# Fitting a nanobody to an acidic patch on a halobacterial protein

A surface rich in glutamates and small polar residues is hard to grip: water already suits it, and there is little hydrocarbon to bury. That was the problem at this site, formed by helices and loops of a tyrosine-specific protein phosphatase domain-containing protein from Halobacteria. Every structure, gain, loss and tie described here was computed, not measured.

Target sequence: MKSEHQIINNLRIKQRHEMSKYRFGPAAPDENIVFGACRPGYPSDSPTSKMIDEWIEFMRERHIERVCCLLDEKIEHYDKLLNRYEQEFGAESICHAPITDHETISKPTLLETVLPFLREARTNSERAVVHCSAGIGRTGHVLALWLTHERGYNVKNAIEEVERKTCGKRNPCEVTDIEQLEWLSH

Starting nanobody: EVQLVESGGGLVKPGGSLRLSCAASGFTLEDYLMAWFRQAPGKEREFVSKIFTDGFTLYADSVKGRFTISRDNAKNSLYLQMNSLRAEDTAVYYCARKVKSPSRGRYIWGQGTLVTVSS

Here is the predicted structure of the unmutated complex.
Amino acid sequence: MKSEHQIINNLRIKQRHEMSKYRFGPAAPDENIVFGACRPGYPSDSPTSKMIDEWIEFMRERHIERVCCLLDEKIEHYDKLLNRYEQEFGAESICHAPITDHETISKPTLLETVLPFLREARTNSERAVVHCSAGIGRTGHVLALWLTHERGYNVKNAIEEVERKTCGKRNPCEVTDIEQLEWLSH
Amino acid sequence: EVQLVESGGGLVKPGGSLRLSCAASGFTLEDYLMAWFRQAPGKEREFVSKIFTDGFTLYADSVKGRFTISRDNAKNSLYLQMNSLRAEDTAVYYCARKVKSPSRGRYIWGQGTLVTVSS
């Protein structure tokens, strides 16, 4: 029989691993619908079906029902990934809003594609995960814009909340700046 | 064969409480995501609460803190405890079971039970 000490240590290791996995976290500590993450298989350029399966199962264990994918068309095998998302979550639960790596989301893509998708998620209490490649810059600034548009945050506070470790420790300013975020928030 | 039968609706004064029940047949309730929706006159059906197979729950902002979803797996039944009722809670309440198919991410619905909150 494993000792009580061994059982407690194993649970602690498992909890720490799950907390750090995929850079997963809410947009802000008080956000319960919109989350961010890195993509399946990051940083590998060619995620295997097993890596995609593990990512999807992790998301299901976190009660994620929708996926907003920010990967641009230049990432190898992204079509296979989107097909798997549609197969596993349903086509109506998938939003593909490509943002070129290291670039800022366009205002039309934000207002006409991403925000409507996330609003529908919130209206139905369907948790949504937003992801890019690393889950830092593109994901970070989209989550900040969610907070400014829908949760009443000003731009500086939205950046601070998205940067928290408990929220995935993202960096919106990797792909944008405060002036650009102010413009996109209006 | 799948059936969802709601009961427990009625007339209640503001601030009052009601408990809705949903008897499920033709499937094992604990194996599915279950939900409550409501539809007020002239409005679209809106989400109220859901409970996942592992027991995790989510609520619409408008009912959070006042409503509690629960289930009794032995009775194959879903419940909605509604406290601190308000006039805007007046609606037909529907029990719903999530369909698991990716191409059919929809719900199977009961017939509904009317809740009227009026002084």

Numbering is sequential along each chain and follows no antibody scheme. Each round changed the parent, meaning the best nanobody so far.

## Round 1: Glu58, Met100, Gly102, Ala105

Glutamate went in place of Leu58, methionine of Lys100, glycine of Pro102 and alanine of Gly105. Only Leu58 and Pro102 had steady partners, target Ser125 and Glu88 respectively. The prediction was a large regression from the parent. No reliable pose emerged, possibly because both packing contacts were disturbed.

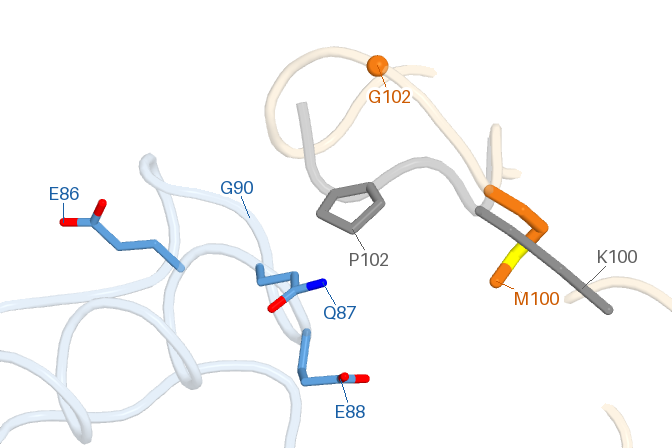
Gly102 and Met100 on the parent's pose near target Glu88, with old side chains gray, new ones orange and target residues blue. These views use one predicted model apiece and draw its polar contacts as dashes; some don't hold up in repeat predictions, and the text doesn't count them.

## Round 2: Glu33, Thr52, Gln56, Glu59

This round put glutamate in place of Leu33 and Tyr59, both marginal contacts, threonine in place of Phe52 and glutamine in place of Phe56. Both phenylalanines had rested against target His63. So changed, the nanobody was expected to bind far less strongly. Its placement became uncertain, perhaps for want of those rings.

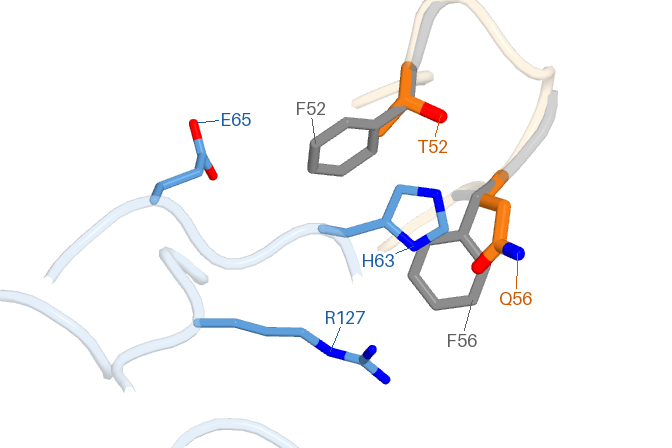
Gln56 and Thr52 on the parent's pose, with target His63, Glu65 and Arg127.

## Round 3: Asn52, Tyr58, Ser98

Asparagine stood in place of Phe52, tyrosine of Leu58 and serine of Lys98. The originals had covered target His63, Glu65 and Ser125, with Lys98 salt-bridged to Glu65. In the model, this seemed to hurt binding badly. No convincing complex formed, and removing that positive charge plausibly contributed.

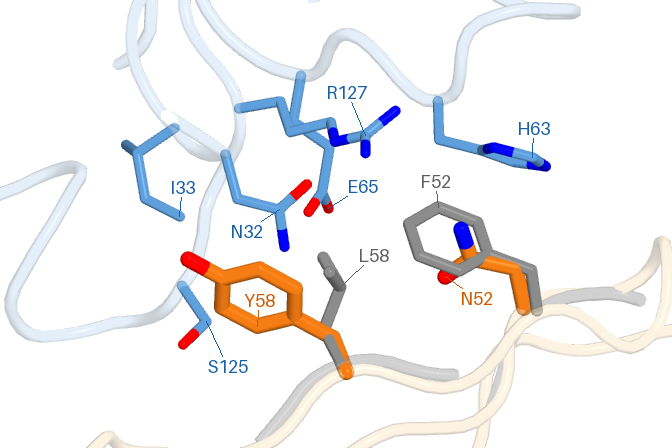
Tyr58 and Asn52 on the parent's pose, near target His63, Glu65 and Ser125.

## Round 4: Val52, Pro58, Arg59, Ala102

Valine went in place of Phe52, proline of Leu58, arginine of Tyr59 and alanine of Pro102, altering contacts with target His63, Glu65, Ser125 and Glu88. The target was predicted to be bound far worse than by the parent. The pose was unresolved; proline may have distorted the CDR2 strand.

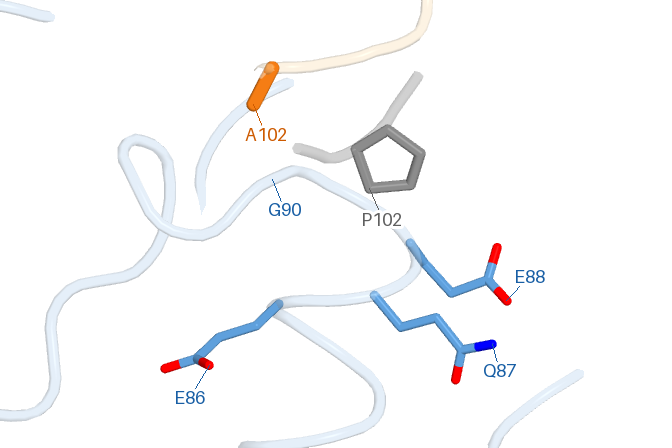
Ala102 on the parent's pose, near target Gln87 and Glu88.

## Round 5: Met58

The only change was methionine in place of Leu58, which had lain against target Ser125. According to the prediction, this made the nanobody better at holding the target, and it became the parent. Methionine kept that contact, while binder Asp61 lost its salt bridge to target Arg122, so the contacts did not explain the gain.

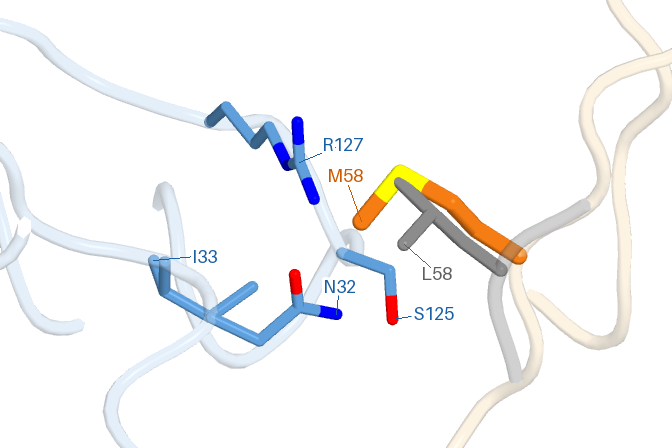
Methionine in place of Leu58, beside target Ser125 and Arg127.

## Round 6: His52, Val58, Leu104

Histidine stood in place of Phe52, valine of Met58 and leucine of Arg104. The first two had packed against target His63, Glu65 and Ser125; Arg104 had grazed target Gly90 and Glu92. The computed result was a regression. His52 kept its partners, but Val58 scarcely reached Ser125, Leu104 had no steady contact, and binder Phe56 left target Arg127, suggesting looser packing.

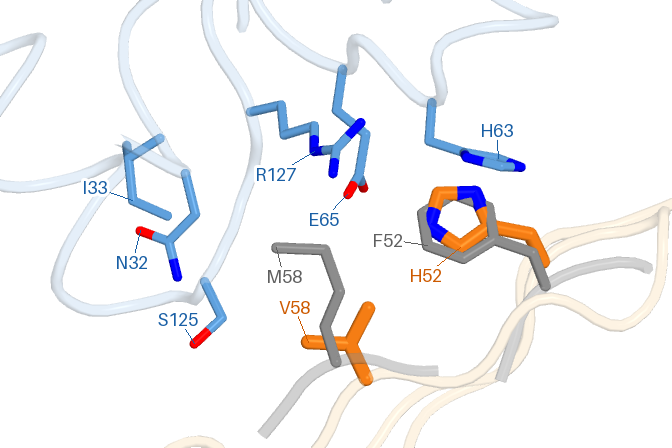
His52 and Val58 with target His63, Glu65, Ser125 and Arg127.

## Round 7: Asn103

Asparagine went in place of Ser103, whose backbone had hydrogen-bonded to that of target Ala91. The variant was expected to bind about as strongly as the parent, which was retained. Asn103 made no lasting contact, so that bond apparently counted for little here.

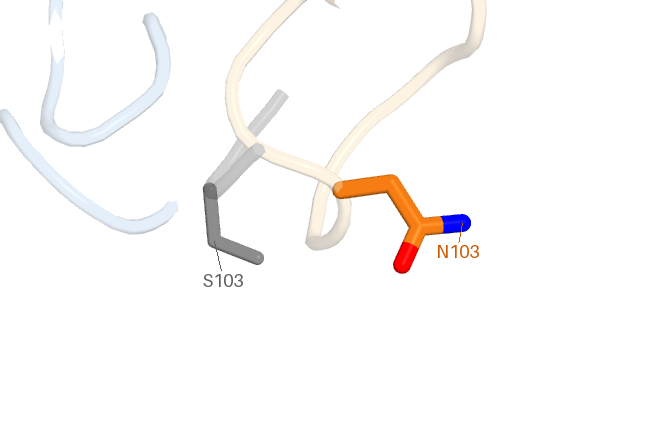
Asparagine in place of Ser103, with the parent laid onto the new pose.

## Round 8: Ile57, Arg101, Gly102, Arg103

Isoleucine came in place of Thr57, arginine of Ser101 and Ser103, and glycine of Pro102. Only Pro102 and Ser103 had been engaged, through backbone bonds to target Gly90 and Ala91. Modelled binding seemed to suffer greatly. No dependable pose remained; glycine may have made CDR3 too mobile.

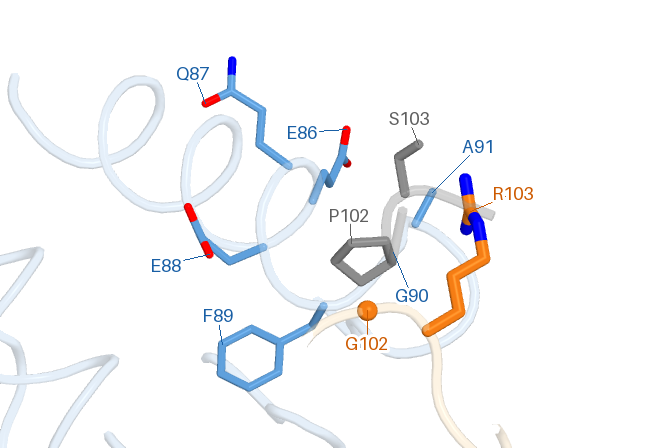
Gly102 and Arg103 beside target Glu86 through Ala91.

## Round 9: Val100, Glu101, Asn103, Val105

Valine went in place of Lys100 and Gly105, glutamate of Ser101 and asparagine of Ser103. Ser103 had bonded to target Ala91, Gly105 had brushed target Gly90 and Glu92, and the others lacked steady partners. Following these changes, the target was predicted to be bound far better, and all four were carried forward.

Val100 packed against target Phe89, while Val105 lay on Gly90 and hydrogen-bonded through its backbone to Glu92. Binder Pro102 gained a backbone bond to Ala91. The compact nonpolar valines probably helped seat the loop, though neither was tested alone.

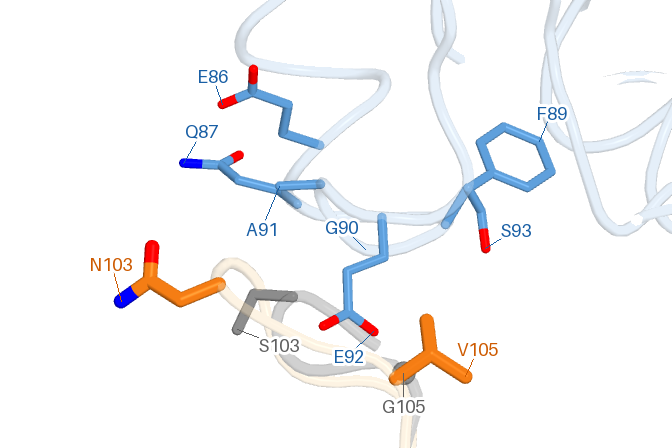
Val105 and Asn103 with target Gly90, Ala91 and Glu92.

## Round 10: His52, His98, Tyr100, Arg102

Histidine stood in place of Phe52 and Lys98, tyrosine of Val100 and arginine of Pro102. Their target partners had included His63, Glu65, Glu126, Phe89 and Ala91. The prediction made this nanobody far worse at holding the target. Tyr100 added a hydrogen bond to target Gln87's backbone, but His98 and Arg102 disengaged and His52 kept only His63. The lost salt bridges and backbone bonds likely outweighed that addition.

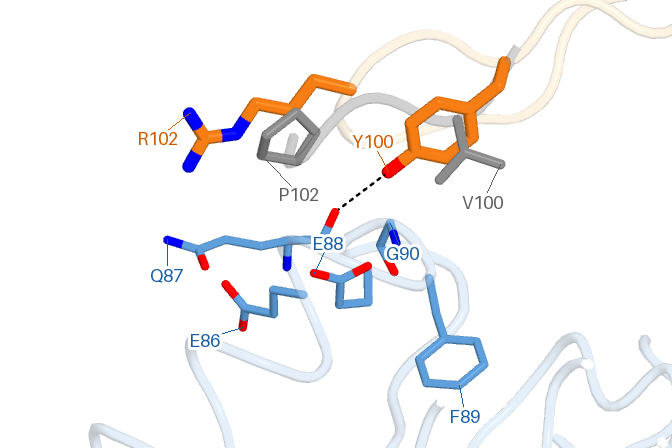
Tyr100 and Arg102 with target Gln87, Phe89 and Gly90.

## Round 11: Leu56, Ala98, Ala101

Leucine went in place of Phe56, and alanine of Lys98 and the peripheral Glu101. Phe56 had contacted target His63 and Arg127; Lys98 had paired with target Glu65 and Glu126. This was a steep predicted regression. No trustworthy pose was found, plausibly reflecting the missing ring and salt bridges.

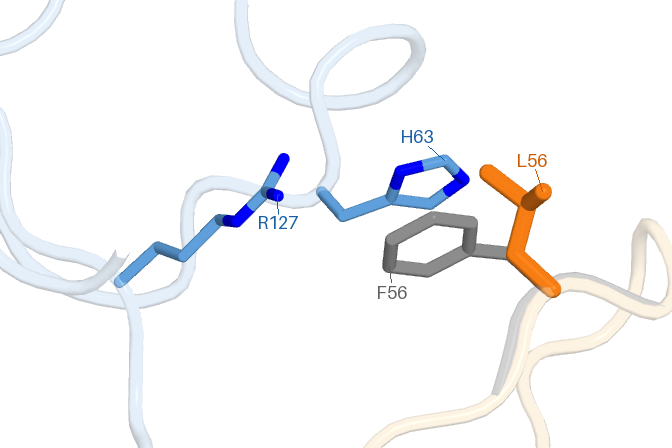
Leu56 on the parent's pose, with target His63 and Arg127.

## Round 12: Leu50

Leucine came in place of Lys50, which had bridged to target Glu65 and hydrogen-bonded to target Ser125's backbone. The nanobody was expected to bind far less strongly. It could not be placed reliably, presumably because leucine can supply neither interaction.

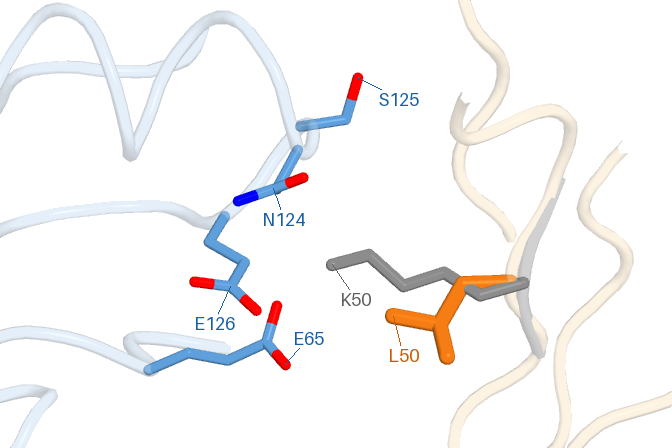
Leu50 on the parent's pose, with target Glu65 and Ser125.

## Round 13: Ser58

Serine stood in place of Met58, which by now rested on target Ser125 and Arg127. This seemed to damage computed binding severely. The pose became doubtful; serine was probably too short and polar to cover that patch.

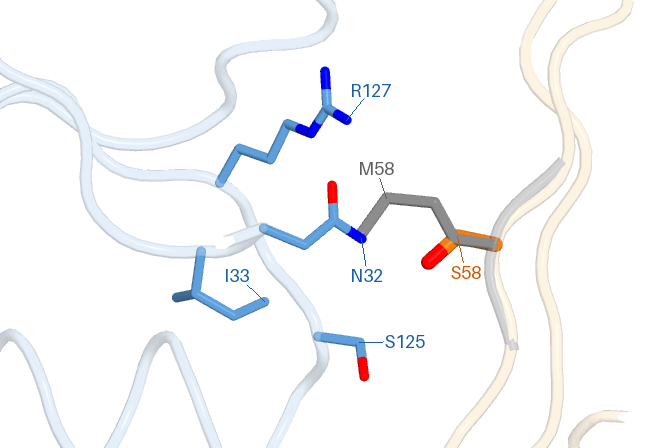
Ser58 on the parent's pose, with target Ser125 and Arg127.

## Round 14: Asn59, His101, Tyr104

Asparagine went in place of Tyr59, histidine of Glu101 and tyrosine of Arg104. All had merely skimmed the target, around Ser125, Gly90 and Glu92 respectively. The target was predicted to be bound about as well as by the parent, which stayed. The replacements made equally faint contacts, suggesting tolerant positions.

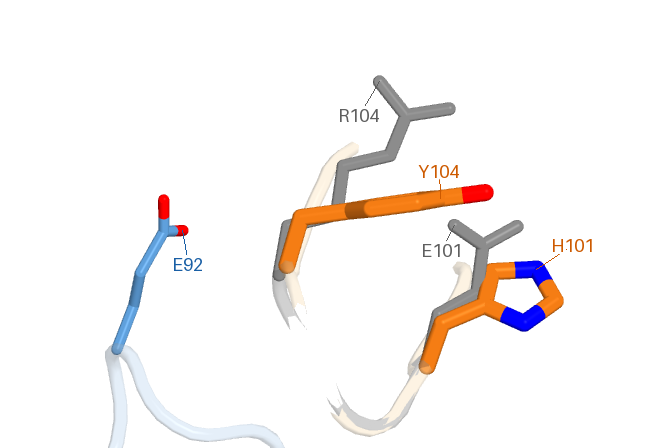
His101 and Tyr104 with target Glu92.

## Round 15: Leu100, Asp102, Phe104

Leucine came in place of Val100, aspartate of Pro102 and phenylalanine of Arg104. On the target, Val100 had touched Phe89, Pro102 had held Gln87 and Ala91, and Arg104 had grazed Glu92. By the prediction, this variant held the target better, and it became the parent.

Leu100 reached target Glu88 as well as Phe89, Phe104 settled on Ala91, and binder Asn103 met target Glu86 and Gln87. Broader packing apparently outweighed Asp102's disengagement and the lost bridge from binder Lys98 to target Glu126.

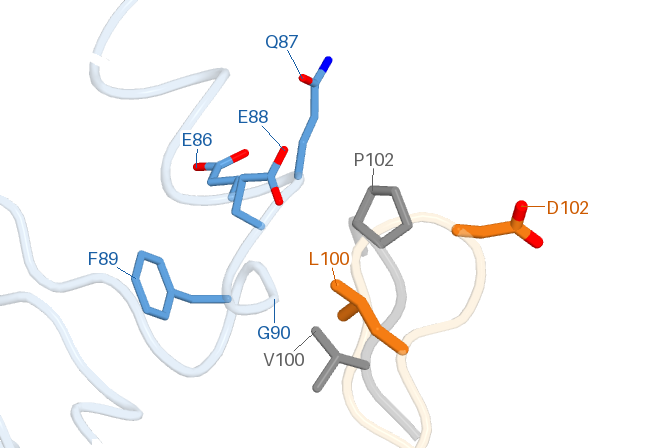
Leu100 and Asp102 with target Gln87, Glu88 and Phe89.

## Round 16: Met52, Thr54, Lys104, Ile105

Methionine stood in place of Phe52, threonine of Asp54, lysine of Phe104 and isoleucine of Val105. The first two had engaged target His63, the others target Ala91 and Glu92. The computed outcome was a large regression. Met52 and Ile105 preserved their contacts, and two salt bridges formed elsewhere. Suspicion therefore fell on losing Asp54's hydrogen bond and Phe104's packing.

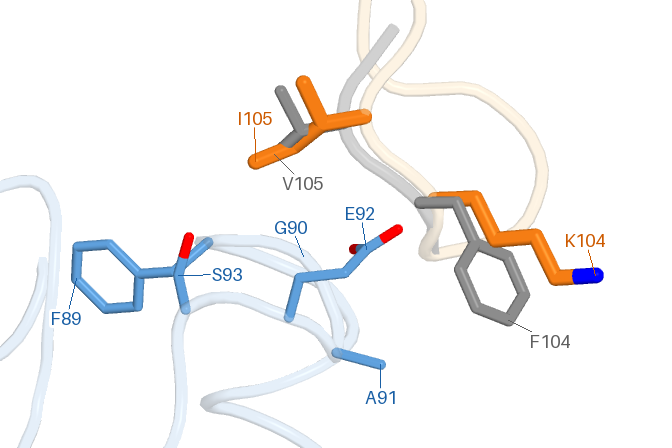
Ile105 and Lys104 with target Ala91 and Glu92.

## Round 17: Arg50, Asn104, Lys105

Arginine went in place of Lys50, asparagine of Phe104 and lysine of Val105, whose target partners had included Glu65, Ala91 and Glu92 respectively. The variant was expected to bind much less strongly. Arg50 kept the salt bridge and hydrogen bonds, but CDR3 lost several contacts, making that loop the likelier cause.

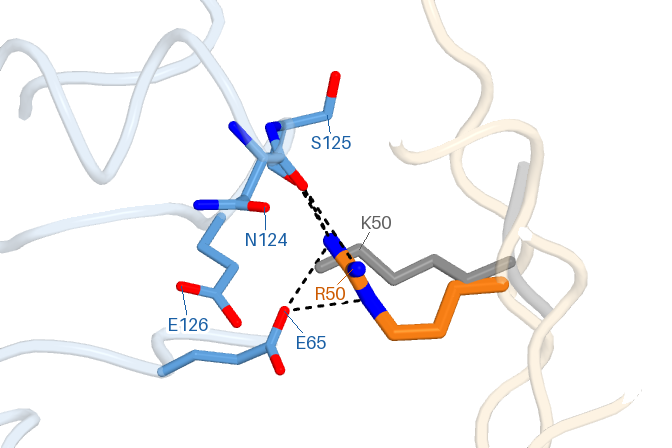
Arg50 with target Glu65, Asn124 and Ser125.

## What this target wants from a binder

The best design came from round 15 and was predicted to bind far better than the start. It carried Met58, Leu100, Glu101, Asp102, Asn103, Phe104 and Val105, and its interface was modelled with confidence.

Final nanobody: EVQLVESGGGLVKPGGSLRLSCAASGFTLEDYLMAWFRQAPGKEREFVSKIFTDGFTMYADSVKGRFTISRDNAKNSLYLQMNSLRAEDTAVYYCARKVLEDNFVRYIWGQGTLVTVSS

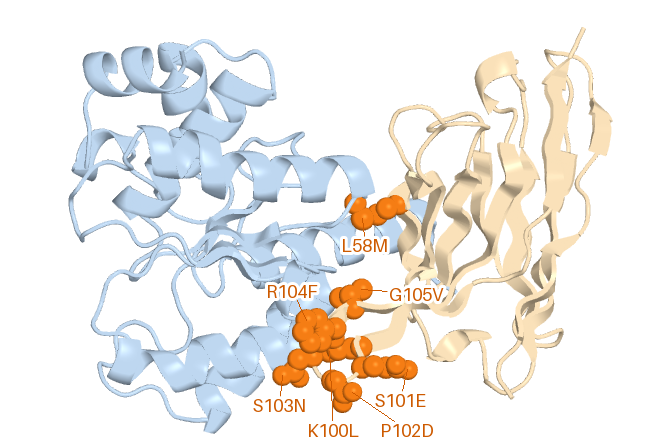
The final complex, with the target pale blue, the binder pale orange and side chains differing from the start as orange spheres.

The predictions favored positive charge at binder positions 50 and 98, facing target Glu65, and the rings of binder Phe52 and Phe56 with hydrogen-bonding Asp54 around target His63. Position 58 did best with long, nonpolar methionine across target Ser125 and Arg127. In CDR3, they favored nonpolar side chains at 100, 104 and 105 along target Glu88 to Glu92, supported by backbone hydrogen bonds.

The clearest things to avoid were leucine at 50 and serine at 58, each tested alone. Replacing Phe52, Phe56 or Lys98, or putting lysine at 104 or 105, also fared poorly in the predictions, though always alongside other changes. Positions 59 and 101 appeared to leave more freedom.